Target, a regulator from Maritimibacter sp. 55A14: MGRGSFSDVATELRRSIESGEFQRFERLPPSRTLAENLGVARNTLRAALIQLEKEGLLETRPRSGTYVTSPDQEVVVLTAVEEATPLELIDARFALEPHICRLCVLHARREDFELLDSLCSKMETAICDPVTFAGADTTFHRALALATRNDLLIWLISQINIIQSLDKWTRMRHLTLDEQIIRQYNKQHRETLNALRSREPERAAVKMKEHLETARISLMRAEEDSVANRMMA

Starting binder, a 79-residue minibinder: GVTADEILAFLDSLDLSPDDRDEARDLLEDALDTKTVRAISAFSDAFYAALKRNLDRDQALVADLEGMEMVEQYVAENQ

The two are predicted to dock like this:
């Protein structure tokens, strides 16, 4: 009857789609040809194609053919990013930003330090203006990435900043920013910049870690207060 | 706060080719309207690529910093 189960055929084709052998939006060979290439009966192949179409990996267009429809990893990555929690985001920053500071010691120019200094000054005048502070803080961390001259790191920090600009992250940030925490962040930004100017890579990384830990603790407290308030309602 | 018109004016002030400007402008309008990671990332990628094609590297980095700060501020304030 057939040469293998439709499940085995579906598994093999799914693997080919996920590996990129058939690329996004690519048209599959005609069913007859594909069945011959796979060594299976056409009915077995048709069952496999129906299953893969049900899974969202293929789309059959009448009189035109069957196409790969699902973006492989791009769609999955974007969904995971959109679902990231504030604490997951801060952990990603812990993985990247202390080393970004080390690299800044090697690659930063005078103009980078002048920009970072102006951002610190802007934040120091914004103690009573958390919106201005938050924007300048985000820009400070982006400016650190820019100072590395590393396009991949710049892109990674850019993604983190985009996530932070969205509604759920903005609300959590507002819950954590008061004058006391802003003064502490301002001190930490200056300590980080001072270490960078002194060309001390490990001190710069340590100061960034301390800064990120302050942010983590503030987020944990804000989340705990939010849970307590909902339980009291 | 930053308005959508101010961001569009900033984009128009940059010395971009007409094709790059048109693409970046379309993606910017979509990003400011929909406010999703996907739309903002699409703008950000196209914008940085356009900057690198049209400006020297240091100018591109500064323009990226300024433009993305404005977009992020707009999105945060206009949820």
């Amino acid at each position: 009857m057939g040469r293998g189960s439709f499940s085995d055929v579906a598994t093999e084709l799914r693997r080919s789609i996920e590996s990129g052998e058939f690329q996004r939006f690519e048209r599959l060979p005609p069913s007859r040809t594909l069945a011959e290439n796979l060594g299976v009966a056409r009915n077995t192949l048709r069952a496999a194609l129906i299953q893969l179409e049900k899974e969202g990996l293929l789309e059959t267009r009448p009189r035109s053919g069957t196409y790969v429809t699902s973006p492989d990893q791009e769609v999955v990555v974007l969904t995971a990013v959109e679902e990231a929690t504030p604490l997951e985001l801060i952990d990603a920053r812990f993985a990247l930003e202390p080393h970004i500071c080390r690299l800044c010691v090697l690659h930063a120019r005078r103009e980078d330090f002048e920009l970072l200094d102006s951002l610190c000054s802007k934040m120091e005048t914004a103690i009573c203006d958390p919106v201005t502070f938050a924007g300048a803080d985000t820009t400070f961390h982006r400016a650190l990435a820019l100072a590395t001259r590393n396009d991949l790191l710049i892109w990674l920090i850019s993604q983190i900043n985009i996530i932070q600009s969205l509604d759920k992250w903005t609300r959590m940030r507002h819950l954590t920013l008061d004058e006391q925490i802003i003064r502490q962040y301002n001190k930490q930004h200056r300590e980080t910049l001072n270490a960078l100017r002194s060309r001390e890579p490990e001190r710069a990384a340590v100061k960034m870690k301390e800064h990120l830990e302050t942010a983590r603790i503030s987020l944990m407290r804000a989340e705990e207060d939010s849970v307590a308030n909902r339980m009291m309602a | 706060g930053v308005t959508a018109d101010e961001i569009l004016a900033f984009l128009d002030s940059l010395d971009l080719s007409p094709d790059d400007r048109d693409e970046a402008r379309d993606l910017l309008e979509d990003a400011l309207d929909t406010k999703t990671v996907r739309a903002i990332s699409a703008f950000s990628d196209a914008f940085y690529a356009a900057l690198k094609r049209n400006l020297d590297r240091d100018q591109a980095l500064v323009a990226d910093l300024e433009g993305m700060e404005m977009v992020e501020q707009y999105v945060a304030e206009n949820q």

The site is a mostly helical target surface, mixing hydrophobic L115, L146, I162 and L166 with charged K122, R142, R149 and D151. The binder meets it through helices 3 and 4. All structures and binding effects here are computed, not measured. Each design mutates the reference, the best binder so far, and is compared with it.

## Design 1

Q: Would adopting E72L improve predicted binding?

A: No, it is a major setback. In helix 4, E72 forms a salt bridge with target R142 and rests against N161 and S165. The leucine variant cannot be placed reliably, which suggests that the charge pair helps anchor the binder.

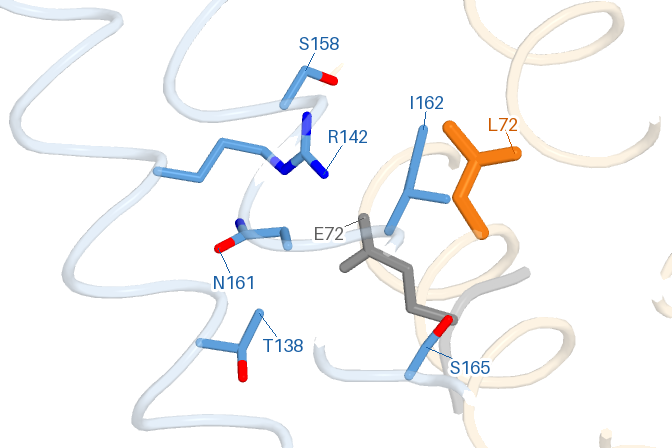
E72L laid onto the earlier pose near target R142, N161 and S165, with the old side chain gray, the new orange and target residues blue. Only one of the repeated predictions is pictured each time, with dashes for its possible hydrogen bonds; the text goes by what most predictions agree on, which may be fewer bonds.

## Design 2

Q: Does E69D weaken the modelled interaction?

A: No, it is essentially unaffected. The shorter helix 4 acid gives up a salt bridge to target K122 but pairs with R142 and hydrogen-bonds to T139, apparently an even trade. E69 stays.

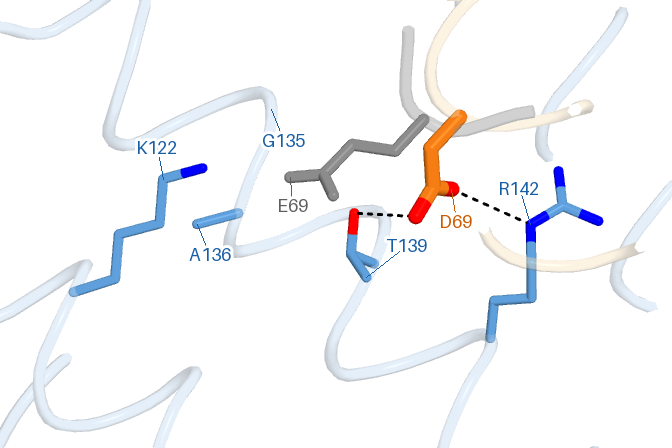
E69D with target K122, T139 and R142.

## Design 3

Q: What do K52Y, R57N and A76E together do to predicted affinity?

A: They lower it sharply. K52 in helix 3 and R57 in helix 4 lose their salt bridges to target D151, and binder D58 loses its own to R109 and R149. Farther along helix 4, E76 pairs with target R173. The losses probably outweigh that gain, though no mutation is tested alone.

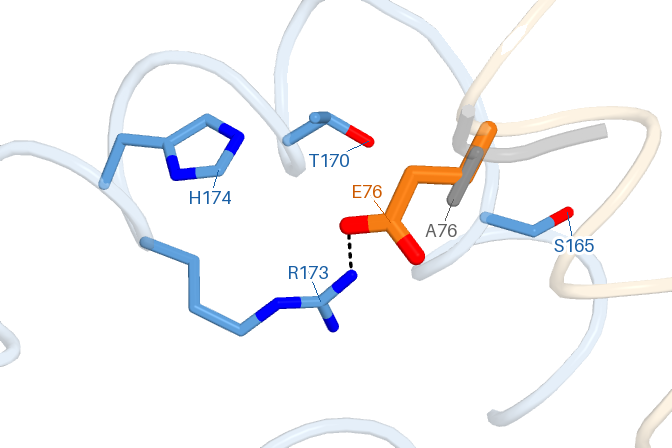
A76E with target T170 and R173.

## Design 4

Q: If the binder carried D64Y, would its predicted binding get stronger?

A: Yes, it would. In helix 4, D64 only grazes target R142, whereas the longer tyrosine reaches S158 with a hydrogen bond, a plausible source of the gain. This becomes the reference.

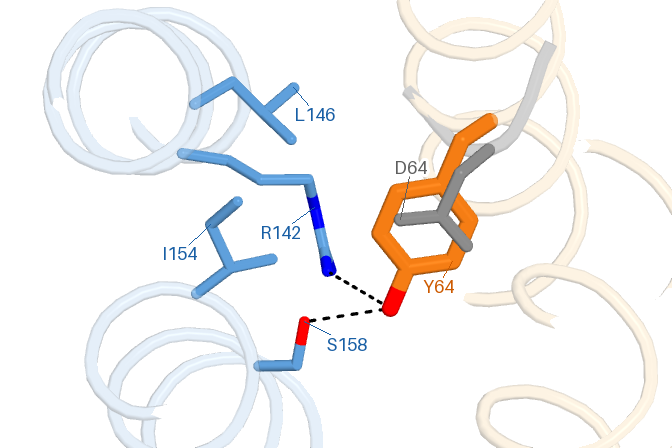
D64Y with target R142, L146 and S158.

## Design 5

Q: Is E72V expected to improve binding, or is it a liability?

A: It is a serious liability. Valine still touches target S165 but loses N161 and the R142 salt bridge. Like leucine, it offers the arginine no opposite charge.

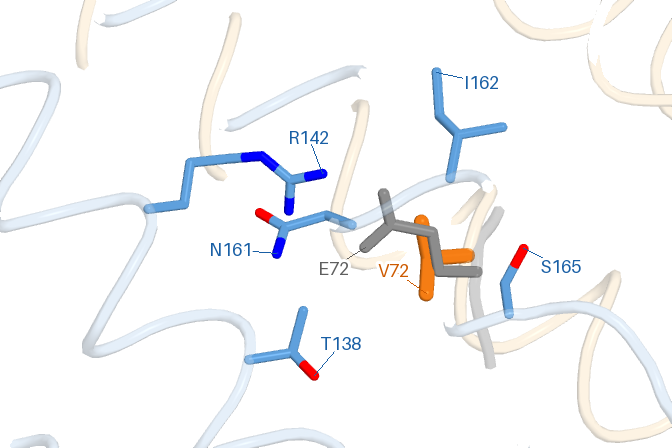
E72V with target R142, N161 and S165.

## Design 6

Q: Would switching to S44N improve our binder's predicted affinity?

A: Yes, it is an improvement. The helix 3 serine only brushes target S158 and I162, while asparagine's longer amide hydrogen-bonds to S158. That extra reach probably helps, as may new contacts between binder A76 and target R171. The reference now carries D64Y and S44N.

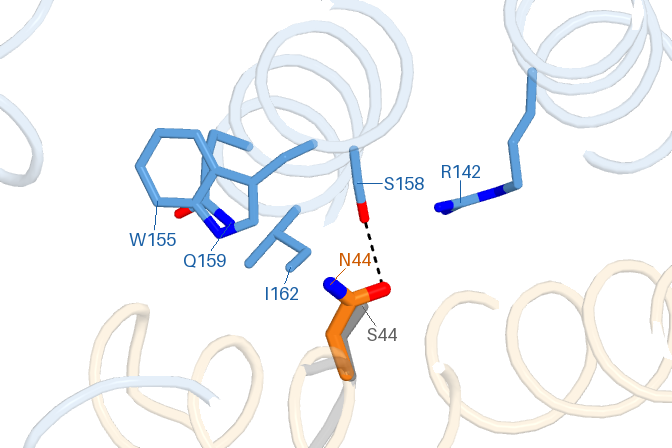
S44N with target S158 and I162, the old binder laid onto the new pose.

## Design 7

Q: Do D30E, K35Y and I40Y together weaken the computed interaction?

A: Yes, they weaken it. Position 30 in helix 2 stays off the target, loop position 35 still skims target L166, and Y40 in helix 3 meets I162 and L166 as isoleucine does. Elsewhere, binder E69 loses its hold on target G135 and T139. No single mutation can be blamed.

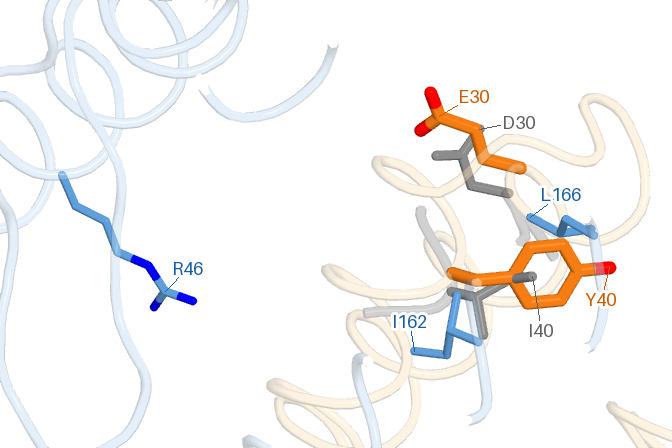
I40Y and D30E with target R46, I162 and L166.

## Design 8

Q: What does D58H do to predicted affinity?

A: It lowers it greatly. In helix 4, D58 sits near target E111, another acid, and histidine replaces that repulsion with packing. This looks favorable, so the local chemistry does not explain the drop. Elsewhere, binder I40, Y48 and E69 lose packing contacts.

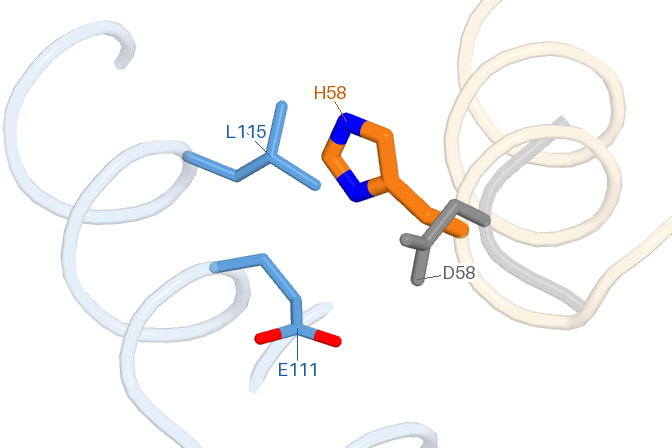
D58H with target E111 and L115.

## Design 9

Q: With I40K, would modelled binding get stronger?

A: No, it would weaken. The helix 3 lysine keeps target I162 and hydrogen-bonds to S165, but leaves L166, and the binder shifts position. This greasy patch may prefer a purely hydrocarbon side chain.

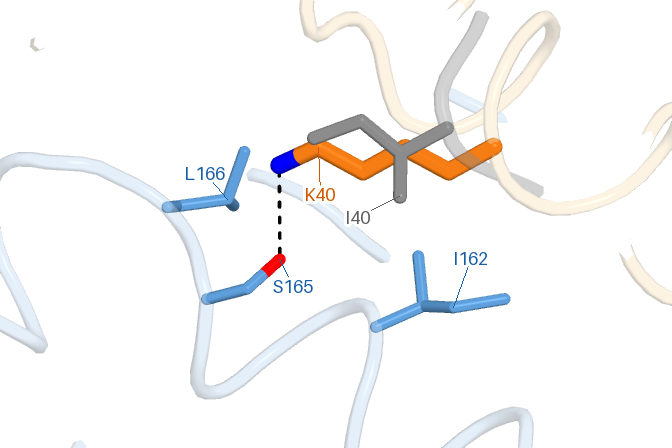
I40K with target I162, S165 and L166.

## Design 10

Q: Does E72A help predicted binding, or hurt it?

A: It hurts badly. Alanine scarcely reaches target S165 and cannot pair with R142. With leucine, valine and alanine all faring poorly, the missing carboxylate is a likelier cause than size.

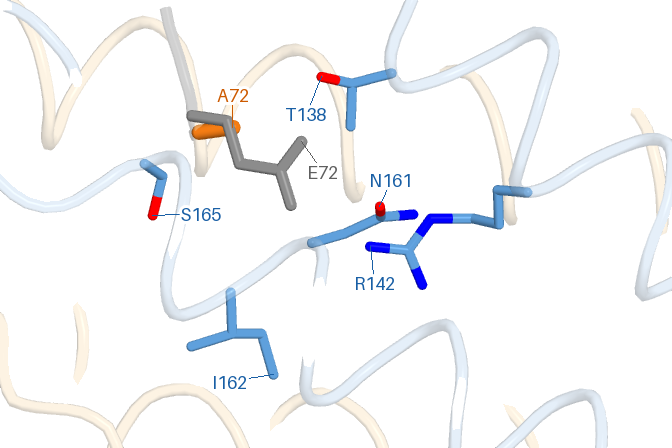
E72A with target R142, N161 and S165.

## Design 11

Q: Would trading the reference for D26E improve predicted binding?

A: No, it is a lateral change. Neither acid at this helix 2 position makes lasting contact with the target, and the charge is conserved. D26 stays.

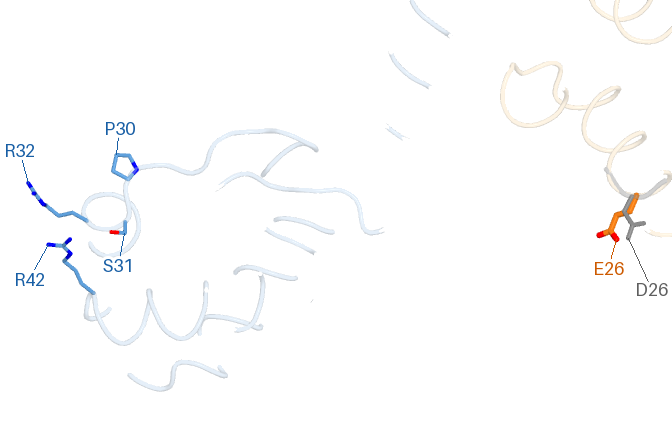
D26E with target R32 and R42.

## Design 12

Q: Is L65F predicted to weaken the interaction?

A: Yes, severely. In helix 4, L65 nestles among target L115, T139, R142, A143 and L146. Phenylalanine touches the same residues, but the binder moves and loses packing along helix 3. The ring is probably too bulky for this pocket.

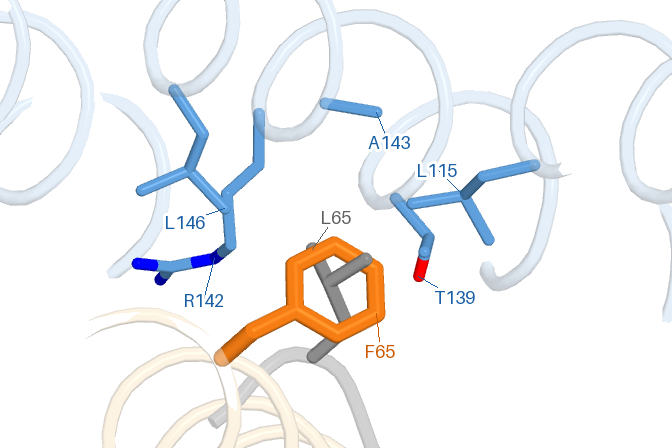
L65F with target L115, T139, A143 and L146.

## Design 13

Q: What does Q73V do to computed affinity?

A: Nothing meaningful. Glutamine at this helix 4 position only grazes target V131, and valine adds just a faint touch on G135. Neither seems to contribute much, and Q73 stays.

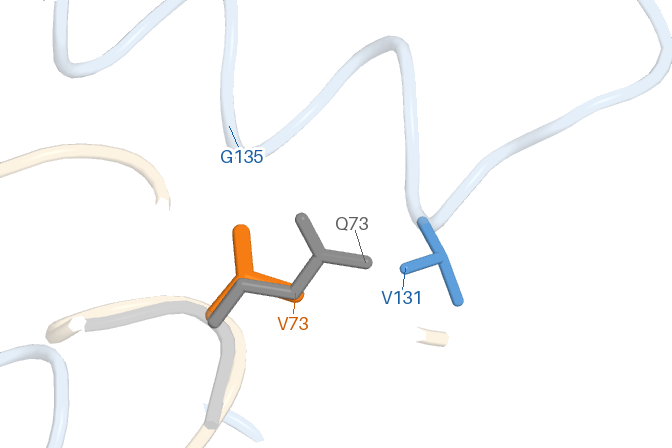
Q73V with target V131 and G135.

## Design 14

Q: Would R25F make predicted binding stronger?

A: No, it would weaken instead. Neither side chain at this helix 2 position engages the target consistently, so direct contacts offer no explanation. Elsewhere, binder R38 loses target L78, and binder A76 loses a backbone hydrogen bond to target R171.

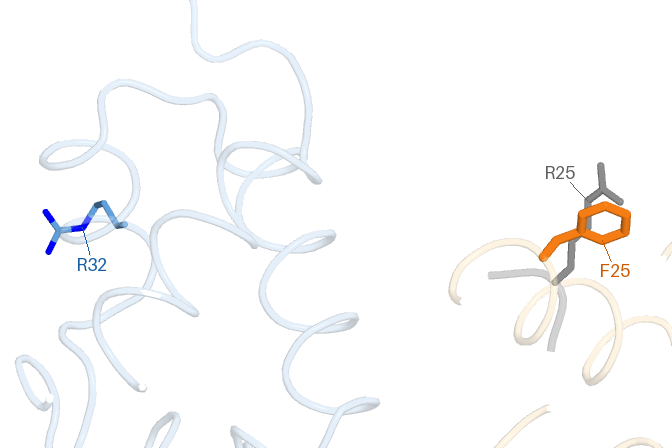
R25F with target R32.

## Design 15

Q: Is S41D a predicted improvement or a liability?

A: It is a major liability. In helix 3, S41 hydrogen-bonds to target Q159. Aspartate keeps that bond and adds one to W155, but binder Y64 loses its bond to target S158. Burying a charge without a positive partner may cost more than the new bond repays.

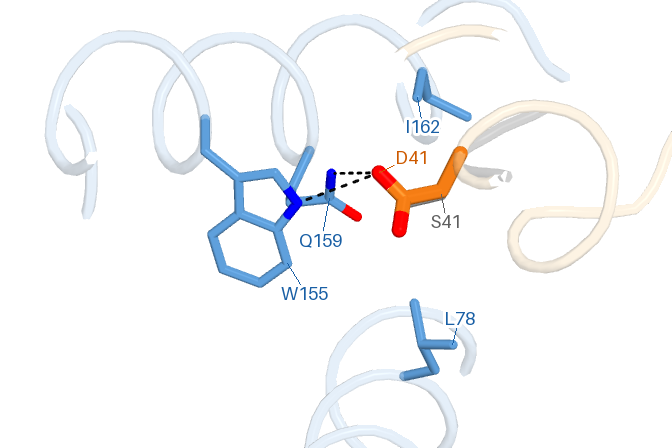
S41D with target W155 and Q159.

## Design 16

Q: Would adopting D58H, L61S and Q73G together improve predicted binding?

A: Yes, it is an improvement, and the new reference. All three lie in helix 4. H58 replaces the acid near target E111 and leans against E111 and L115. S61 only brushes L115 and L146, where leucine presses on L146, and G73 gives up a faint contact with V131. Binder V62 also gains target L115.

D58H alone is strongly unfavorable in the models, so context matters. The smaller S61 may let this end of the helix settle closer, but neither L61S nor Q73G is tested separately.

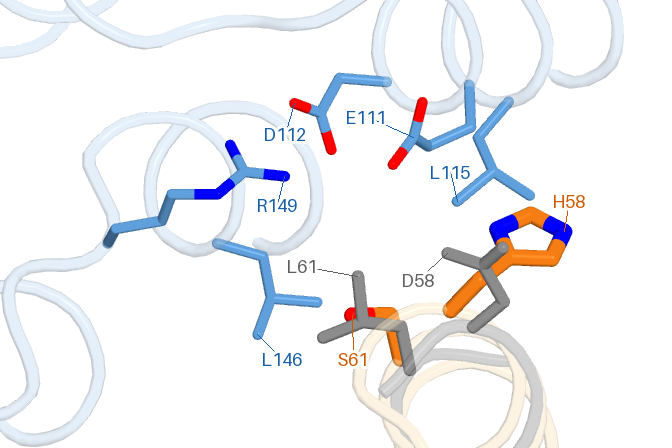
D58H and L61S with target E111, L115 and L146.

## Design 17

Q: Does V75I weaken the predicted interaction?

A: No, it is about the same. Late in helix 4, valine skims target S165 and L166. Isoleucine meets S165 more fully, but extra hydrocarbon against a polar serine probably offers little. Binder V75 stays.

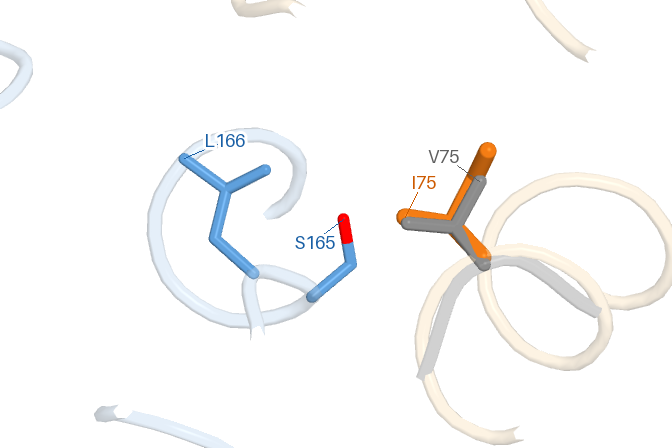
V75I with target S165 and L166.

## Design 18

Q: What does V37T do to modelled affinity?

A: It holds steady. In helix 3, threonine keeps valine's contacts with target I162 and L166, trading E82 for V81 and I163. Their similar branched shapes probably explain the tolerance. V37 stays.

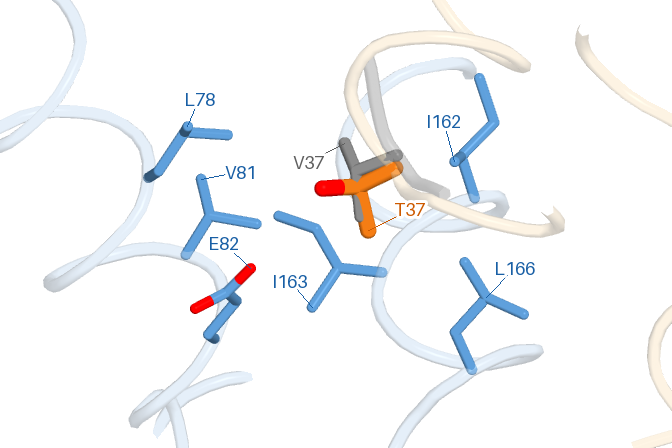
V37T with target V81, I162 and L166.

## What the target wants

The best binder is design 16, carrying S44N, D58H, L61S, D64Y and Q73G, and it is predicted to bind far better than the start.

Its sequence: GVTADEILAFLDSLDLSPDDRDEARDLLEDALDTKTVRAISAFNDAFYAALKRNLDRHQASVAYLEGMEMVEGYVAENQ

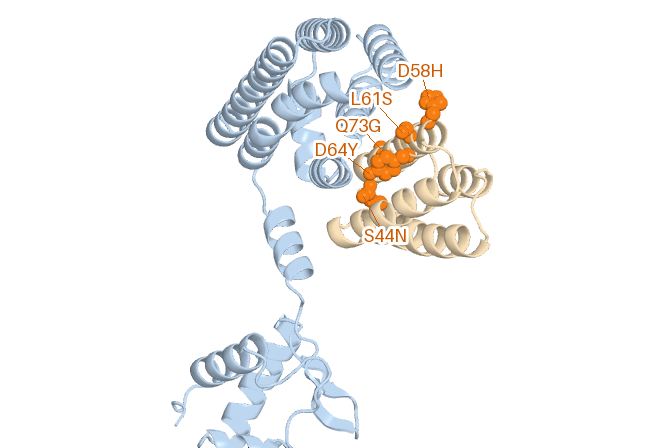
The final complex, with the target pale blue, the binder pale orange and side chains that differ from the start as orange spheres.

On binder helix 4, the predictions favor glutamate at 72 facing target R142, leucine at 65 in the pocket by A143 and L146, and either acid at 69 near T139. Tyrosine at 64 and asparagine at 44 both reach target S158 with hydrogen bonds. Histidine at 58 is favored only in the company of S61 and G73.

On helix 3, they favor valine or threonine at 37 and isoleucine at 40 against the target's I162 patch, and a small neutral serine at 41 for Q159. Binder D45 bonds to target W155, and Y48 and K52 engage D151, though none of these three is mutated alone.

The models argue against hydrophobic replacements for E72, a bulky ring at 65, lysine at 40, aspartate at 41, phenylalanine at 25, and removing K52 and R57 together. Here a side chain's fit and charge appear to matter more than simply adding contacts.